# A minibinder on the strands and loops of a bacterial acyl carrier protein

The binder covers a patch of the target, a bacterial acyl carrier protein, where several strands meet their neighboring loops. This surface mixes aromatic rings, nonpolar side chains and charged groups with backbone atoms available for hydrogen bonding.

Target sequence: MSKKIFKTIELHGSKSGEISLCNLSNPYGIGSSDILSIGVALKKESGIDWKVHIPYENLKDLITALQEIEKNNT

Starting minibinder, 80 residues: MSAKEVIRESRKLFTGLIRFYLKKGDFRAARTAAEILEAVEREDTDKIYLILLTANIDEEDSAPVYEAGYQARELLKAAQ

Computed backbone of the complex, before any changes:
């Protein structure tokens, strides 16, 4: 498995926290498809506290849903 | 492979992984291996997938558990 960071975002309300967006190659061994990893850290220096993997097949629908959520709540 | 063969081979593999991680004192990895084996026994490929998608994988010690779980899920899916 290898990890490539696409983006990090400051975690609002934290001193040094971040949200990270990464590609994982071979996340479950050779032949497993690449997957998006979204991680949350309260302190960047302490490492990721939580993460979830999102199949890229879901990415378009997730983006659409997030845009609607932003429109309706900000 | 048939589902029964996948289950039989998974028992051997995951029992070994459980013992290995217990010996190392990595109780989280041993617990995860046991949870995956339990799901394989029930042919519950959705439960295996949930474990894989929500794994807090740091890159090293427990990778063999998740790799084995992924392969078992693929074999069970092919047997259905």
């Amino acid at each position: 498995m290898s990890k490539k960071i696409f983006k990090t975002i400051e975690l609002h309300g934290s001193k040094s926290g971040e949200i990270s967006l990464c590609n994982l190659s071979n996340p479950y061994g050779i032949g497993s498809s690449d997957i998006l990893s979204i991680g949350v850290a309260l302190k960047k220096e302490s490492g990721i506290d939580w993460k979830v993997h999102i199949p890229y097949e879901n990415l378009k629908d997730l983006i659409t849903a997030l845009q609607e959520i932003e429109k309706n709540n900000t | 492979m048939s589902a029964k063969e996948v289950i039989r081979e998974s028992r051997k593999l995951f029992t070994g992984l459980i013992r290995f991680y217990l010996k190392k004192g990595d109780f989280r990895a041993a617990r995860t291996a046991a949870e995956i084996l339990e799901a394989v026994e029930r042919e519950d490929t959705d439960k295996i997938y949930l474990i894989l998608l929500t794994a807090n994988i740091d890159e090293e010690d427990s990778a063999p558990v998740y790799e084995a779980g992924y392969q078992a899920r693929e074999l069970l899916k092919a047997a259905q």

On the target, a strand carries D49, W50, K51 and H53, a loop presents P27, Y28 and G29, and the amino terminus supplies M1 and K3. The starting binder meets this surface with L52 and L53 on helix 3, I57 and E59 in the following loop, and E67 and Y70 on helix 4.

Every structure and outcome here is computed, so the verdicts reflect predicted interfaces and not measured affinities. Each variant makes one swap in the current lead, the best design so far, and is ranked against it. The starting design is the first lead.

## Helix 3 and the adjoining loop

With I57Y, the binder is predicted to bind the target as before. In the binder's loop, I57 rests against target Y28 and H53 while its backbone hydrogen-bonds to target K51. Tyrosine gives up these contacts and only grazes K51. However, the backbone of binder A55 picks up a bond to that lysine, which may offset the loss. The swap is not kept.

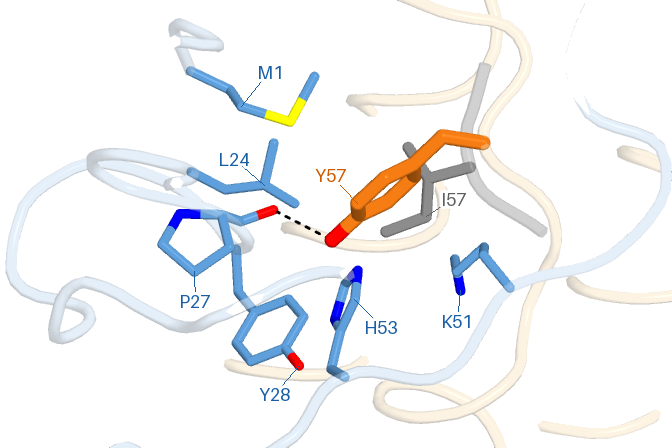
The I57Y swap, with the old side chain in gray, the new one in orange and target residues, including Y28, K51 and H53, in blue. These views use one predicted model apiece and draw its polar contacts as dashes; only those that persist from model to model count as bonds in the text.

No effect on affinity is expected from E59F. The loop glutamate touches target M1, and phenylalanine extends that contact to target L24 and P27, natural partners for a nonpolar ring. Binder A55, A63 and Y66 also gain contacts, while the backbone of binder L52 loses its hydrogen bond to target Y28. The broader packing brings no clear advantage, and the current lead stands.

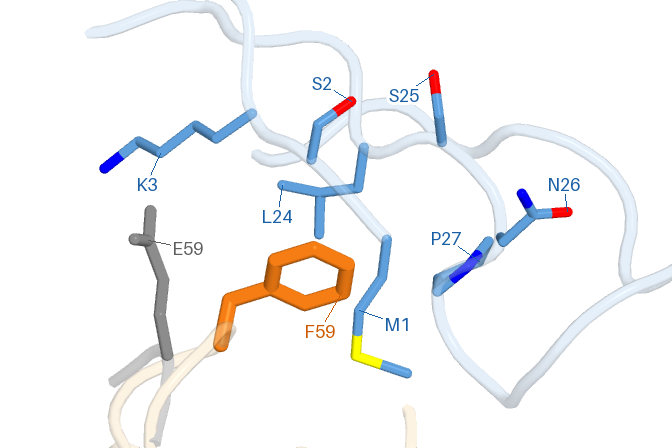
E59F, shown with target residues including M1, K3, L24 and P27.

For L53G, the modelled consequence for complex formation is no difference. On helix 3, leucine lies against target H53 and P55 and forms a backbone-to-backbone hydrogen bond with H53. Glycine loses the packing but keeps the bond, which needs no side chain. The pose also shifts: binder A55 bonds to target K51, binder E59 forms a salt bridge with target K3 and touches L24, and binder L52 loses its bond to target Y28. These changes may roughly cancel. Leucine stays.

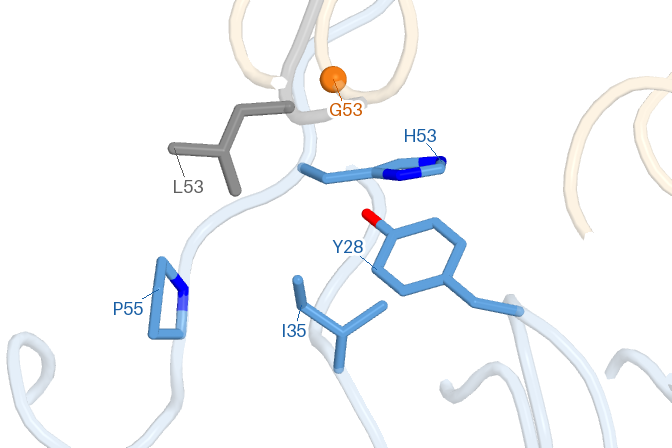
L53G beside target Y28, I35, H53 and P55.

## Helix 4 and the loop, around target Y28 and M1

The E67T variant shows unchanged predicted binding. On helix 4, glutamate lies across target Y28 and G29. The shorter threonine loses G29 but still touches Y28 and adds a hydrogen bond to its backbone. This looks like an even trade, and it is not carried forward.

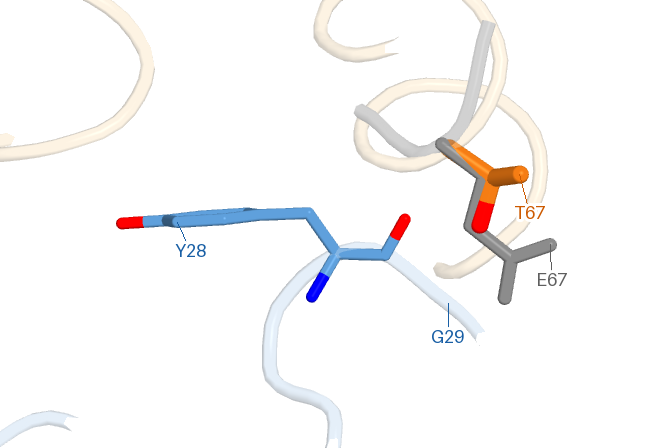
E67T next to target Y28 and G29.

In the prediction, I57W seems binding-neutral. Tryptophan preserves this loop position's packing against target Y28 and H53 and its backbone bond to target K51, and it also leans on that lysine. There is evidently room for a large ring in this pose, but filling it earns nothing, so the current lead keeps isoleucine.

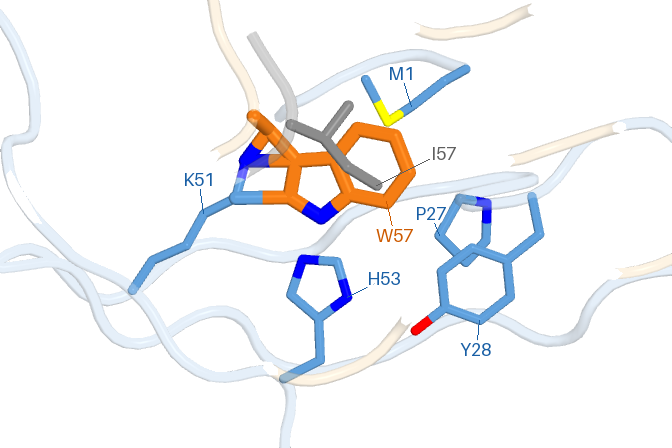
I57W among target M1, P27, Y28, K51 and H53.

E59R appears to have no effect on computed binding. The swap reverses the loop residue's charge and removes its contact with target M1, leaving arginine without a steady partner. The M1 contact probably contributes little in the starting design, which remains the current lead.

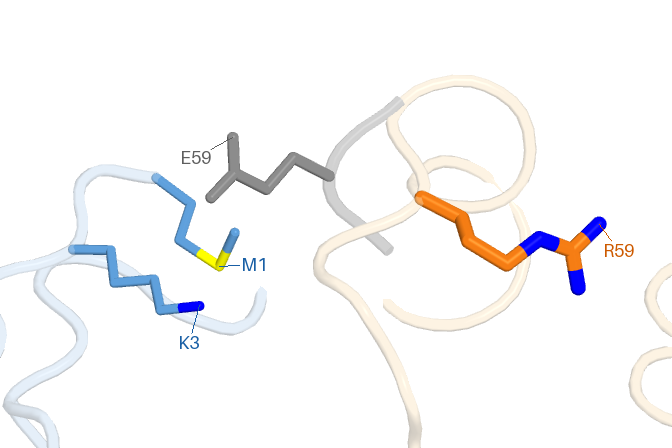
E59R with target M1 and K3.

Carrying E67S, the binder is expected to bind as readily as before. Serine is much shorter than glutamate and only brushes target Y28 and G29 from its place on helix 4. Together with the threonine variant, this suggests that a long acidic side chain is dispensable here. The swap is set aside.

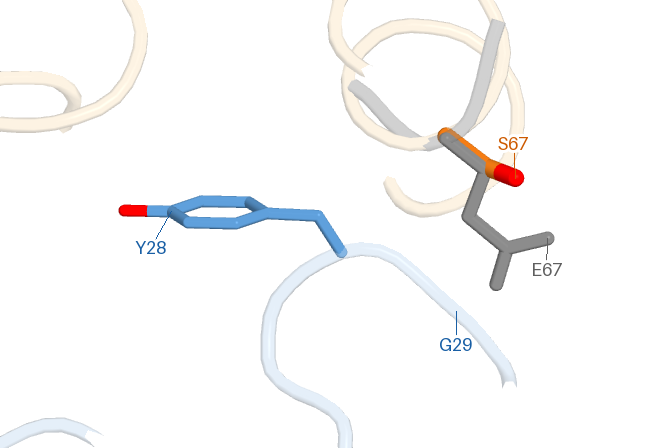
E67S beside target Y28 and G29.

The predicted effect of Y70I on affinity is negligible. Further along helix 4, tyrosine contacts target Y28 and S32, whereas isoleucine reaches only Y28. Helix 3 loosens, with binder L52 leaving target Y28 and binder L53 leaving target P55. Meanwhile binder A55 bonds to target K51, and binder E59 engages target K3 and L24. Gains in the loop may balance the losses on the helices, and the current lead is unchanged.

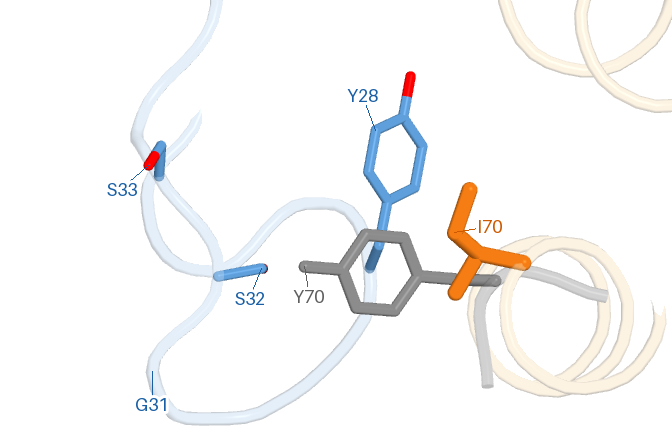
Y70I with target Y28, G31, S32 and S33.

E59Q makes no computed difference to complex formation. Glutamine is about the size of glutamate but uncharged, and it holds no steady contact, even with target M1. As with arginine, the starting loop seems able to do without the negative charge. The swap is not retained.

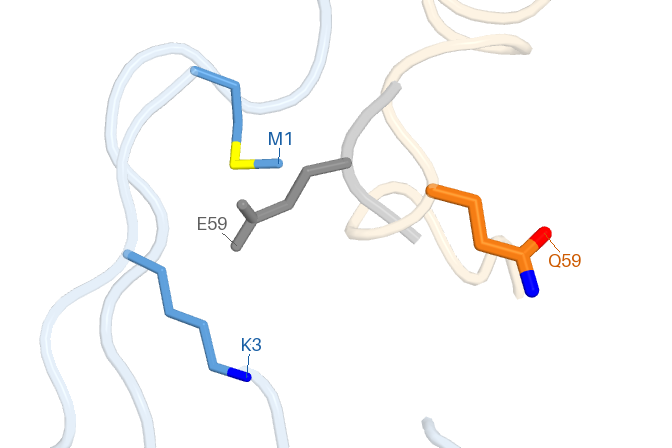
E59Q, drawn with target M1 and K3.

## The loop and helix 4, around target K51 and Y28

The A55D variant shows about the same modelled binding. The loop alanine only skims target K51 and H53, and aspartate finds no lasting partner despite having a charge that could suit the lysine. Elsewhere, binder Y70 and Q71 gain hydrogen bonds to the backbones of target G31 and I30, respectively, while binder L53 loses target P55. Alanine stays.

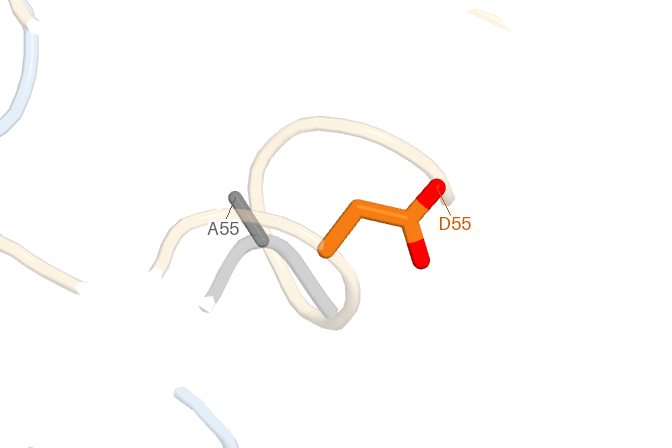
A55D, with no target residue close enough to be drawn.

By the calculation, E59K seems neutral for binding. Lysine gives up the loop's contact with target M1 and makes only glancing contact with target I48 and D49, with no salt bridge to the aspartate. The starting design thus tolerates aromatic, neutral polar and positive side chains at binder position 59. None displaces glutamate.

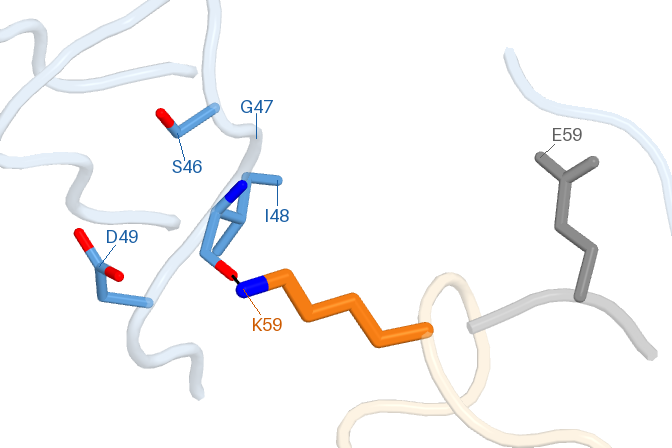
E59K, with the old binder laid onto the new pose, beside target S46, G47, I48 and D49.

A55E appears to leave predicted binding where it was. Alanine's faint contacts give way to a hydrogen bond with target K51, but this comes from the binder's backbone and not from the new acid. Binder E59 gains contacts with target L24, S37 and K51, while binder L52 loses its bond to target Y28. Neither acid tried at position 55 forms a salt bridge, and this one is also dropped.

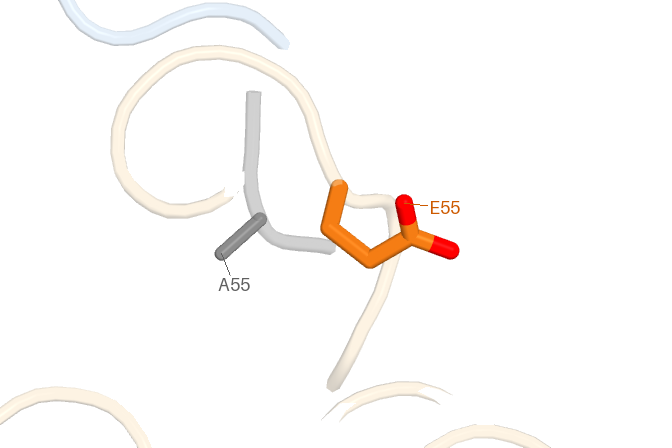
A55E, with no target residue near enough to appear.

With Y70D, the binder is modelled to bind much as before. Aspartate keeps this helix 4 position against target Y28 but loses S32. As with isoleucine, binder A55 and E59 gain contacts while binder L52 and L53 give some up. Two such different replacements behaving alike suggests that removing tyrosine is what drives the rearrangement. The starting design is still the current lead.

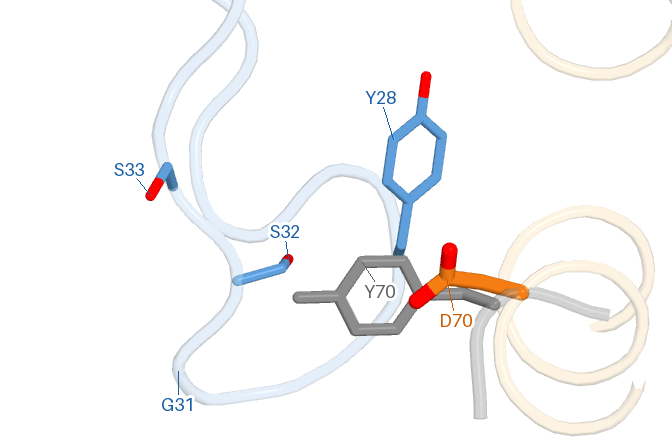
Y70D alongside target Y28, G31, S32 and S33.

The expected effect of D61Q on affinity is beneficial. Neither aspartate nor glutamine makes steady contact with the target from this helix 4 position, but the pose shifts. The backbone of binder A55 bonds to target K51, and binder E59 forms a salt bridge with target K3 and rests against L24. Binder L52 loses its bond to target Y28, and binder L53 and Y70 move off target P55 and S32, respectively.

Similar exchanges occur in neutral variants, so the contacts alone do not explain the gain. Glutamine generally suits a helix better than aspartate, and removing a charge from this acidic stretch may reduce internal repulsion, though both explanations are inferences. The D61Q variant becomes the current lead.

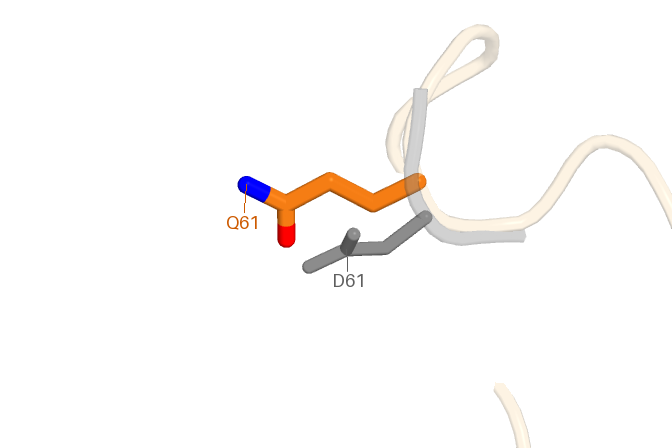
D61Q, with the old binder laid onto the new pose and no target residue close enough to be drawn.

## Along the target strand and across to Y28

N56L brings no predicted change in complex formation. In the current lead, this loop asparagine hydrogen-bonds to the backbone of target D49. Leucine's side chain cannot make that bond and instead settles against target D49 and W50. Nonpolar packing seems to substitute adequately for the polar contact, but asparagine stays.

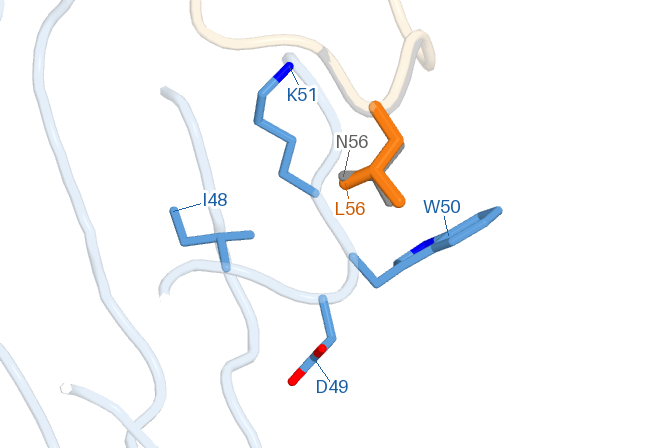
N56L with target I48, D49, W50 and K51.

I57L appears to improve computed binding. In the current lead, the only steady contact from binder position 57 is its backbone bond to target K51, and leucine preserves it. Binder L53 regains target P55, while binder E59 loses its salt bridge with target K3 and its hydrogen bond to target S37. These contacts offer no clear explanation. Leucine branches further from the backbone than isoleucine, which might let the loop sit more comfortably. The current lead is now I57L/D61Q.

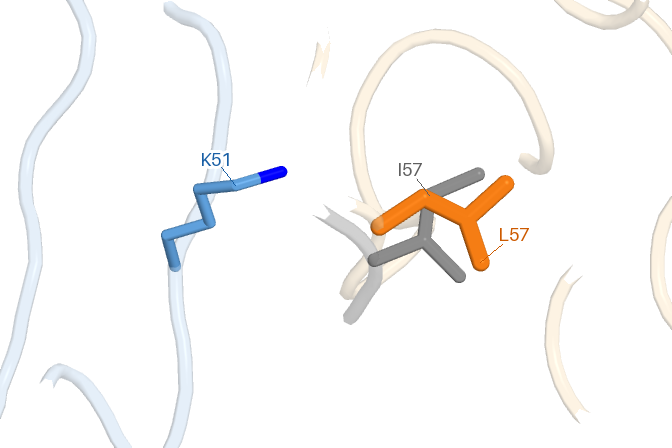
I57L next to target K51.

With L57Y, the binder is predicted to bind the target far less readily. Tyrosine has no steady contact with the target, so the backbone bond to target K51 disappears, and binder E59 loses its salt bridge to the same lysine. The swap is rejected.

Tyrosine at this position is neutral in the starting design, as is tryptophan, so bulk alone cannot be the reason. In the earlier tyrosine variant, binder A55 gains a bond to target K51 as position 57 loses one, whereas here nothing new compensates. The cost probably depends on how the surrounding loop is arranged.

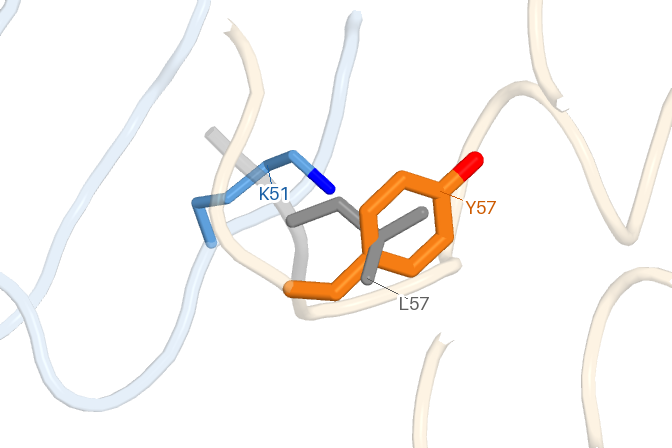
L57Y next to target K51.

The Y70G variant shows better predicted binding. Tyrosine on helix 4 lies against target Y28, which glycine scarcely reaches. In the loop, binder N56 moves its hydrogen bond from the backbone of target D49 to that of K51 and gains packing against target W50. Binder E59 recovers its salt bridge with target K3, while binder L53 loses target P55.

Removing the side chain may let the loop seat more favorably along the strand. Isoleucine and aspartate give no gain at position 70, but they are tested in the starting design, so the difference could reflect glycine itself or the swaps already in place. Y70G is carried forward.

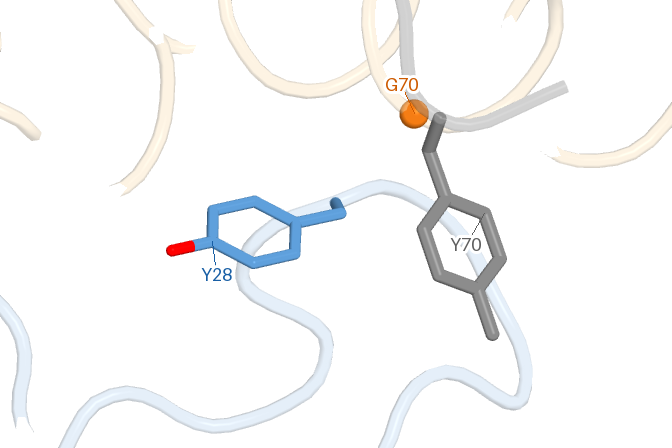
Y70G beside target Y28.

## The interface as a whole

The best design of the series is I57L/D61Q/Y70G. It is predicted to bind far better than the starting design, and its interface is modelled with confidence.

Final sequence: MSAKEVIRESRKLFTGLIRFYLKKGDFRAARTAAEILEAVEREDTDKIYLILLTANLDEEQSAPVYEAGGQARELLKAAQ

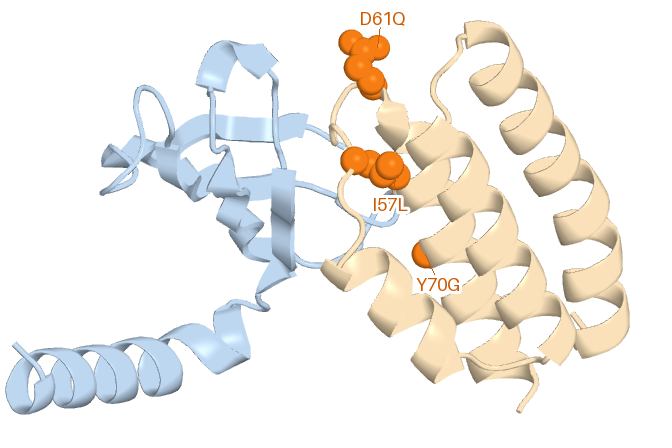
The whole final complex, with the target in pale blue, the binder in pale orange and the side chains that differ from the start as orange spheres.

The predictions favor a binder that follows the target strand with backbone hydrogen bonds, from binder L52 and L53 to target H53 and from binder L57 to target K51. Binder N56 adds packing against target W50 and a bond to the K51 backbone, although leucine serves equally well in an earlier lead. From helix 2, binder R28 bonds to the backbone of target I48.

Beside these bonds, binder E59 forms salt bridges with target K3 and K51, hydrogen-bonds to target S37 and H53, and lies against target M1 and L24. Glutamate suits this setting, but its replacements are all tested before that network forms, so its necessity is unproven. Binder L52, Y66 and E67 cover target Y28 with aliphatic and aromatic surface, while binder E60 and A63 meet target K3 and M1, respectively.

For side chains, the predictions favor leucine at binder position 57, glutamine over aspartate at 61 and, with those in place, glycine at 70. None of the three adds a direct contact, so they probably act by positioning the rest of the binder. In the starting design, smaller residues at 53 and 67 are tolerated, and neither an acid at 55 nor a ring at 59 offers a predicted benefit. The swap to avoid is tyrosine in place of binder L57 and, by inference, any change that loosens the loop's hold on target K51 without replacing it.